Engineer: The target is a response regulator from Caulobacteraceae, possibly just one domain of it: MDLCIDPQDYRPEMLQPATEGSLLQVLLVEDDDADAYLISEVLMRDPRVGVIRRARDGVEALEMIDEGRAPPHLAIIDLHMPRKNGFSLLLELSVRPISGCALAVLTSSVADADAIRSKLRGANYYLTKPVAMASLAVALSDLITDVIS

The starting binder is a nanobody: QVQLQESGGGLVQAGGSLRLSCAASGRTSSISIMGWFRKAPGKEREFVAAIRWSGGSTYYADSVKGRFAFSRDNAKNTVYLQMNSLKPEDTAVYYCVAVGNYYTPSFSEELFDYWGQGTQVTVSS

In silico complex, binder last:
Amino acid sequence: MDLCIDPQDYRPEMLQPATEGSLLQVLLVEDDDADAYLISEVLMRDPRVGVIRRARDGVEALEMIDEGRAPPHLAIIDLHMPRKNGFSLLLELSVRPISGCALAVLTSSVADADAIRSKLRGANYYLTKPVAMASLAVALSDLITDVIS
Amino acid sequence: QVQLQESGGGLVQAGGSLRLSCAASGRTSSISIMGWFRKAPGKEREFVAAIRWSGGSTYYADSVKGRFAFSRDNAKNTVYLQMNSLKPEDTAVYYCVAVGNYYTPSFSEELFDYWGQGTQVTVSS
Repeated sequence: MDLCIDPQDYRPEMLQPATEGSLLQVLLVEDDDADAYLISEVLMRDPRVGVIRRARDGVEALEMIDEGRAPPHLAIIDLHMPRKNGFSLLLELSVRPISGCALAVLTSSVADADAIRSKLRGANYYLTKPVAMASLAVALSDLITDVIS
Repeated sequence: QVQLQESGGGLVQAGGSLRLSCAASGRTSSISIMGWFRKAPGKEREFVAAIRWSGGSTYYADSVKGRFAFSRDNAKNTVYLQMNSLKPEDTAVYYCVAVGNYYTPSFSEELFDYWGQGTQVTVSS
């Protein structure tokens, strides 16, 4: 274990699963640089988030997961990407040893069919991209709260 | 696997009230949404109400807003649907429903993994 607990963050009664004793490791799978920037900015402002890595598509995301020593705690996945889209990525993740990684779709699609398909392929959350930055911050904060609980 | 058991249905006069209960058992820690659908004769099943387990937000179909109130007892994995000002068009079989391990803004019936057997509510004029 290479994690050092900051003494200022120590809470003895809070010796909990990794999400309480360590900062959240996030994989953001997003091909749009503007969206990736906005999402990353919101996440970096949350004190519960430690590391954000970005993959530009499903292929890059799988490479990062396959090469890593441990899966991220949270993967935020856009559905519509070149090369390997979010649905294909979800399917590939379903056969990998990524237990402990929450899968959240964050997409512009409001179609019920996309929410249903994402669920069938193992997603834990289906979130639509809000138009306002404040709404994005609330949505991502609520997501993180649910993931660590 | 989650099992859902409804109770509290029955016959009531128009303008009256009933309280439906739904107890969840099995792997209840996986429940993310609980709710109610209803099926009237000759009609498709329709969404009535739901509660998100995280945060406790409640949602209602337009036809029941202001008359029905959803609540839960976290300690007993039980939800309640208080139905007030009942109308003959509320007559239906009411199904308790739940979604496991999935947060979604949609309450399409295809998203609900678990369904109770249903309880009959009959509102006479």

Analyst: Every structure and outcome here is a computed prediction, and none is an assay measurement.

Engineer: Numbering sequentially along each chain, the first variant makes V99N, Y102F and P105E in the binder's CDR3. V99 grazes the target's K119, and P105 rests on its Y126. Y102 lies against target residues K119 and A123 through Y126, and hydrogen-bonds to the backbone of A115 and K119. Keep, cut, or indifferent?

Analyst: Keep; predicted binding improves greatly, and this becomes the incumbent. The pose shifts, and binder R52 gains a salt bridge to target D142. F102 gives up the hydrogen bonds and Y125 but retains the other packing, while N99 and E105 only brush K119 and Y126. With the edits made together, none can take the credit alone.

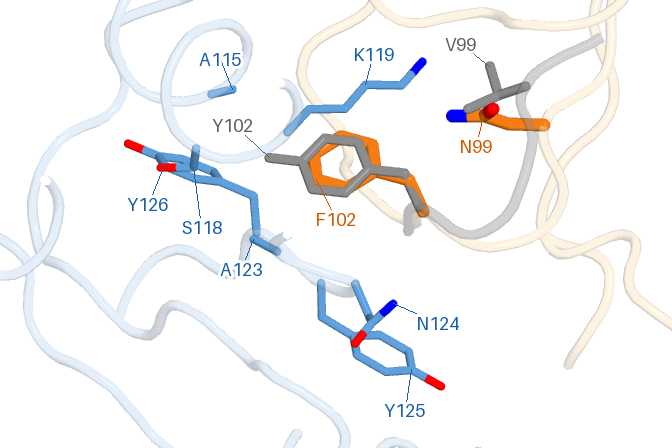
Y102F and V99N near target K119, A123, N124 and Y126, with old side chains gray, new ones orange and target residues blue. These views use one predicted model apiece and draw its polar contacts as dashes; some don't hold up in repeat predictions, and the text doesn't count them.

Engineer: The binder's R52, in CDR2, leans on target D142 and forms that salt bridge. Does R52H disrupt association?

Analyst: Yes, severely, by prediction. No reliable pose emerges. Histidine is shorter and mostly neutral, so it probably cannot replace arginine against this acidic stretch of helix.

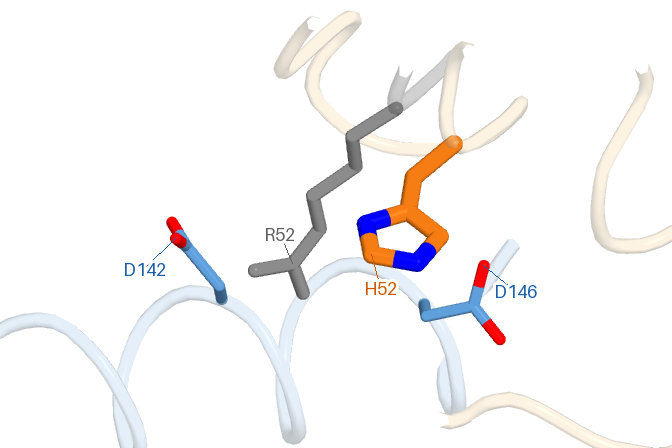
R52H with target D142 and D146.

Engineer: Take R52G, F102R and D113G together. R52 pairs with target D142, F102 nestles against K119, A123, N124 and Y126, and binder D113 forms a salt bridge with K119. Does this variant bind more tightly than the incumbent?

Analyst: No, it is predicted to bind far less tightly, and its placement is uncertain. It removes charge partners and puts a positive side chain near the target's lysine. Any of these could hurt, and their shares can't be separated.

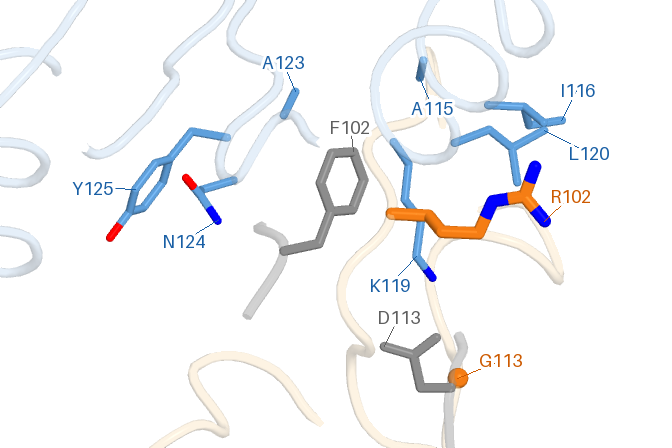
F102R and D113G laid onto the incumbent's pose, near target K119, A123 and N124.

Engineer: Binder Y103 makes backbone-to-backbone hydrogen bonds with target N124 and Y126, and its ring meets Y125 and L127. Is Y103N expected to increase affinity?

Analyst: No; a decrease is expected. N103 keeps the backbone bonds and Y125, and adds a hydrogen bond to target D146. However, it loses L127, and the R52 salt bridge to D142 disappears. The new polar contact apparently doesn't make up for the ring.

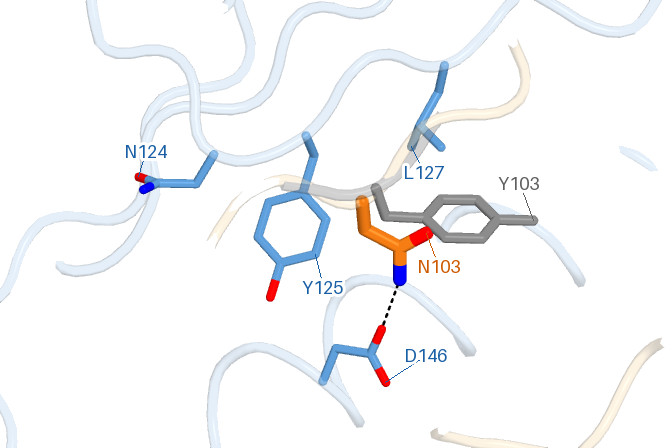
Y103N with target N124, Y125, L127 and D146.

Engineer: F102Y would restore the binder's original tyrosine, where phenylalanine now touches target K119, A123, N124 and Y126. Would it tighten or loosen the grip?

Analyst: Loosen it greatly, the prediction says, leaving no dependable pose. Only a hydroxyl is added, which suggests that this site prefers a nonpolar ring tip, and that Y102F contributes to the first variant's gain.

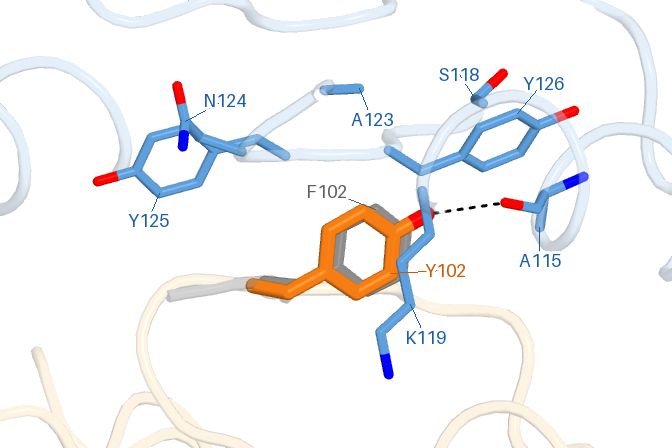
F102Y among target A115, K119, A123, N124 and Y126.

Engineer: The binder's S106, in CDR3, hydrogen-bonds to target D112. Give me a call on S106Y: keep, cut, or indifferent?

Analyst: Indifferent; predicted binding is about flat, so the incumbent stays. Y106 lies against target V110, D112 and Y126, and hydrogen-bonds to T128 and the S109 backbone. Binder S108 switches from packing against D112 to hydrogen-bonding with it. The added contacts may only offset the cost of fitting a large, partly polar group.

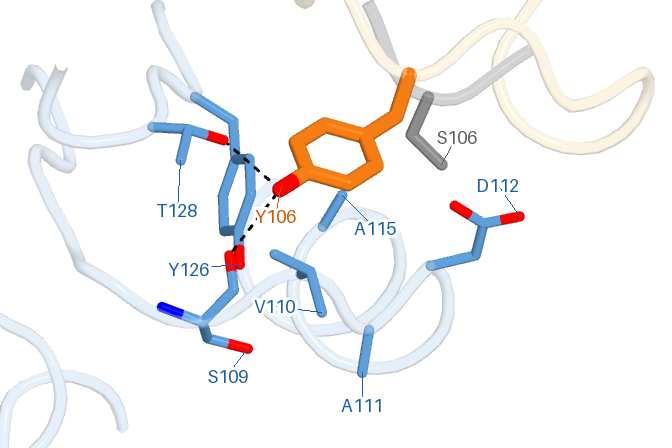
S106Y with target S109, V110, D112, Y126 and T128.

Engineer: Back to binder R52, with its packing and salt bridge at target D142. Does R52F disrupt association?

Analyst: Yes, a large disruption is predicted, with no trustworthy pose. Phenylalanine offers bulk without charge. Taken with histidine, it suggests that a ring is no substitute for a long, positive side chain here.

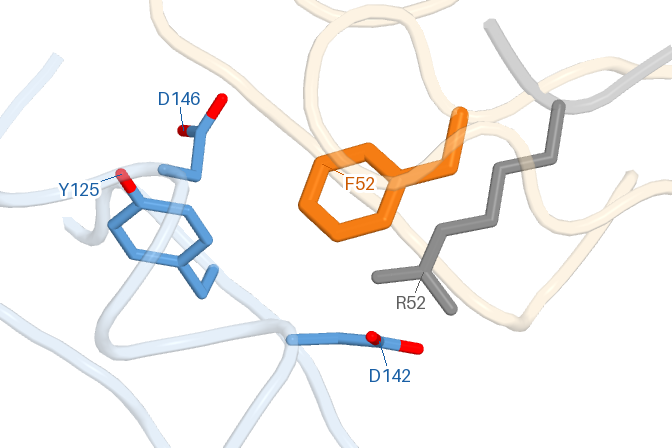
R52F near target Y125, D142 and D146.

Engineer: The binder's S57, also in CDR2, has no lasting contact with the target. Does the S57R variant bind more tightly than the incumbent?

Analyst: Yes, more tightly by prediction, and it is the new incumbent. The pose shifts and R57 forms a salt bridge with target D142. Arginine likely supplies the reach and charge that serine lacks, joining R52 at the acidic patch.

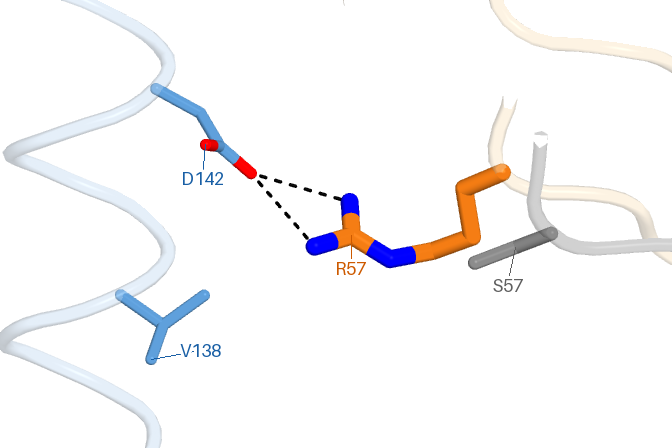
S57R with target V138 and D142.

Engineer: Binder T104, in CDR3, sits against target Y126 and hydrogen-bonds to its backbone. Is T104H expected to increase affinity?

Analyst: No; a decrease is expected. H104 only skims Y126 and loses the hydrogen bond, and binder S106 loses its bond to target D112. Threonine's compact shape and hydroxyl probably suit this close approach to the target's strand.

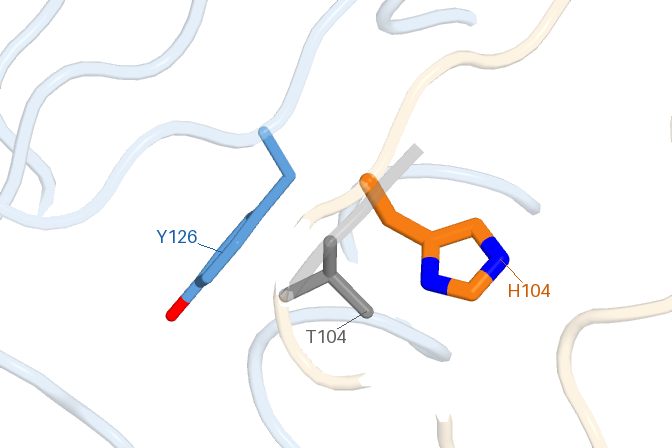
T104H beside target Y126.

Engineer: Would Y103L tighten or loosen the grip? The binder's tyrosine covers target Y125 and L127, with its backbone bonded to N124 and Y126.

Analyst: Loosen it sharply, as modelled. L103 holds the backbone bonds and Y125 but loses L127. The pose moves, and binder N101 loses a backbone hydrogen bond to target N124. Being hydrophobic seems insufficient without the ring's reach.

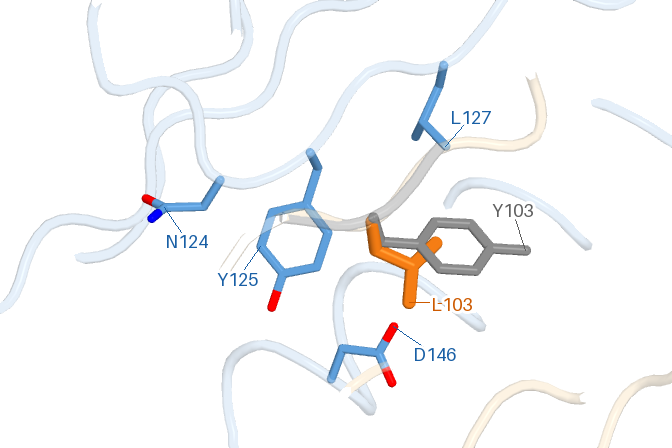
Y103L with target N124, Y125 and L127.

Engineer: Now S106I, replacing the binder serine that hydrogen-bonds to target D112. Keep, cut, or indifferent?

Analyst: Keep; computed binding improves, making this the incumbent. I106 trades the hydrogen bond for packing against target V110, D112 and Y126. Tyrosine reaches those same residues without a gain, so the advantage may lie in covering them with a compact, wholly nonpolar side chain.

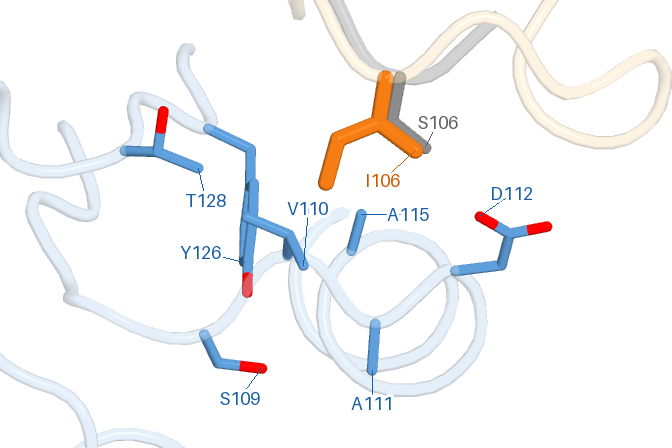
S106I with target V110, D112 and Y126.

Engineer: Does Y103I disrupt association? The binder's Y103 still bonds to the backbone of target N124 and Y126 and contacts Y125 and L127.

Analyst: Yes, association is predicted to suffer badly. As with leucine, the residue's backbone bonds and Y125 contact survive, while L127 and the binder's N101 bond to N124 are lost. Asparagine, leucine and isoleucine all miss L127, which points to the aromatic ring's span as what matters.

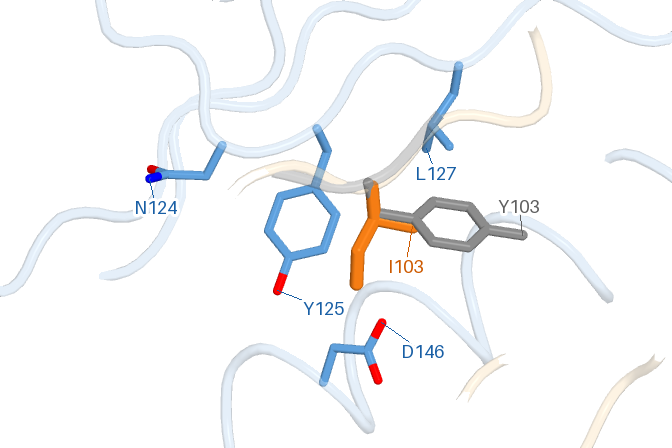
Y103I with target N124, Y125 and L127.

Engineer: Consider F102Y again, now alongside binder R57 and I106. F102 still contacts target K119, A123, N124 and Y126. Does this variant bind more tightly than the incumbent?

Analyst: No, far less tightly in the prediction. Y102 hydrogen-bonds to the backbone of target A115 but leaves Y126, and binder T104 loses both its packing and its hydrogen bond there. Satisfying the hydroxyl may pull the loop away from the strand, so a new hydrogen bond can come at a net cost.

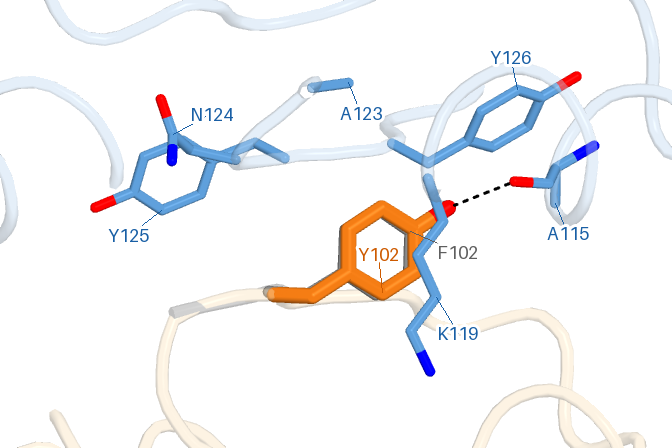
F102Y with target A115, K119, A123, N124 and Y126.

Engineer: The binder's E105 makes only glancing contact with target Y126. Is E105W expected to increase affinity?

Analyst: No; a large decrease is expected, and no pose is convincing. The old contact doesn't explain that. Tryptophan might crowd the interface or alter the loop's shape.

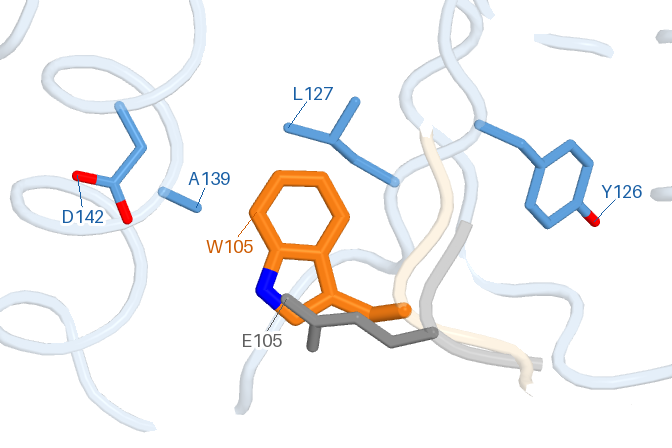
E105W near target Y126, L127, A139 and D142.

Engineer: Would T104E tighten or loosen the grip, given that the binder's threonine packs against target Y126 and bonds to its backbone?

Analyst: Loosen it a great deal, by prediction. In a shifted pose, E104 bonds backbone to backbone with Y126 and touches L127. Binder F102 gains a backbone bond to target N124 and contact with Y125, while N101 swaps its N124 bond for packing. At target D142, R57 loses its salt bridge and R52 its packing. As with histidine, a larger side chain seems unable to reproduce threonine's fit.

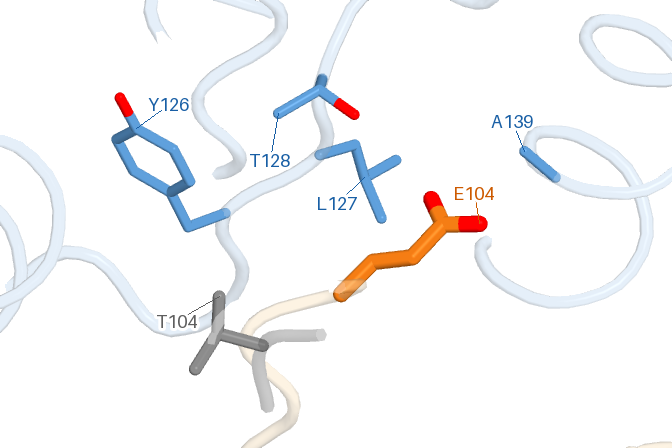
T104E with target Y126, L127 and T128.

Engineer: F102G removes the binder ring that lies against target K119, A123, N124 and Y126. Keep, cut, or indifferent?

Analyst: Cut; predicted binding worsens. The binder repositions, with G102 just brushing target N124, Y125 and D146. Binder S32 and Y103 pick up D146, and E105 replaces T104 in bonding to the Y126 backbone. R52 loses its bond to the D142 backbone and its salt bridge to D146. The ring probably helps hold the loop in register.

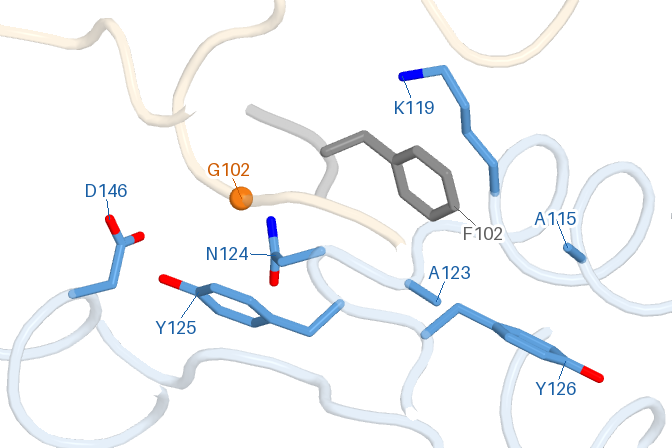
F102G with target K119, A123, N124, Y125, Y126 and D146.

Engineer: Does F102V disrupt association? It puts a smaller hydrophobic group in place of the binder's ring at target K119, A123, N124 and Y126.

Analyst: Yes, strongly, as computed. V102 touches K119, N124 and Y125 but misses A123 and Y126. Binder I106 gains target A115, but hydrogen bonds involving backbone are lost from R52 to D142, N101 to N124 and L111 to K119. Valine likely underfills the site, though the contacts don't settle why it fares worse than glycine.

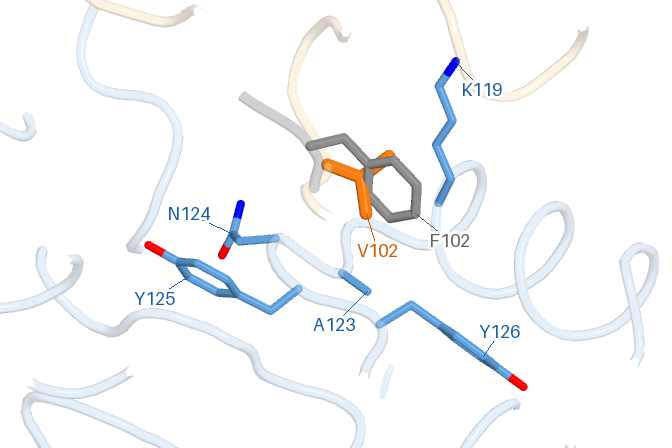
F102V, with the incumbent laid onto the variant's pose, near target K119, N124 and Y125.

Engineer: Combine F102S, T104I and L111F in the binder. F102 meets target K119, A123, N124 and Y126, and T104 packs and bonds at Y126. L111 touches A115 and I116 and has a backbone hydrogen bond to K119. Does this variant bind more tightly than the incumbent?

Analyst: No, it is predicted to bind far less tightly, with no credible pose. Losing the ring and threonine's hydroxyl could each contribute, judging from the single edits at those positions, but none of these edits is isolated.

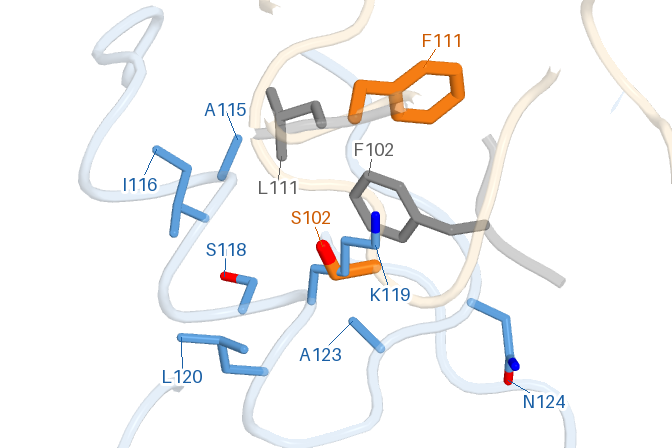
F102S and L111F laid onto the incumbent's pose, near target A115, I116, K119 and N124.

Engineer: Which design is best overall?

Analyst: The incumbent, carrying S57R, V99N, Y102F, P105E and S106I. Its predicted binding is far better than the start's, and its interface is modelled with confidence: QVQLQESGGGLVQAGGSLRLSCAASGRTSSISIMGWFRKAPGKEREFVAAIRWSGGRTYYADSVKGRFAFSRDNAKNTVYLQMNSLKPEDTAVYYCVANGNFYTEIFSEELFDYWGQGTQVTVSS

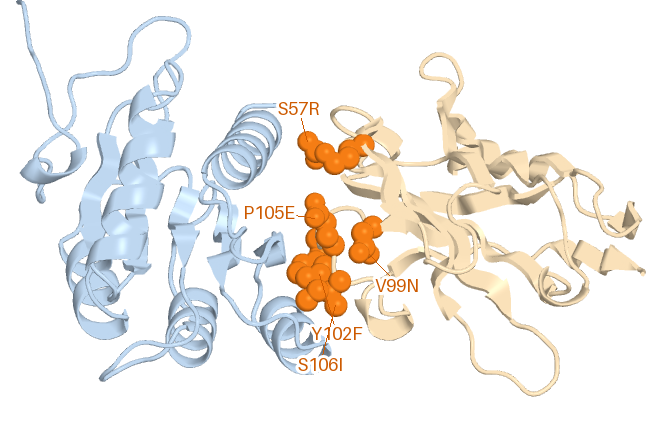
The whole final complex, with the target pale blue, the binder pale orange and side chains that differ from the start as orange spheres.

Engineer: What does this target want from a binder?

Analyst: The predictions favor a CDR3 running along the target's N124 to L127 segment, held by hydrogen bonds from binder N101, Y103 and T104. They favor phenylalanine at 102, between the target's K119 and Y126, tyrosine at 103 reaching L127, and threonine at 104. A compact hydrophobe suits 106, against target V110, D112 and Y126. In CDR2, they favor arginines at 52 and 57 facing target D142, with R52 also reaching D146. Binder E110 and L111 cover target I116, and D113 pairs with K119, though no single edit tests those residues.

The predictions argue against losing the charge at 52, adding a hydroxyl to the ring at 102, shrinking 102 or 103, enlarging 104, or placing tryptophan at 105. Extra hydrogen bonds bring no predicted benefit when they come at the expense of packing along the target's strand.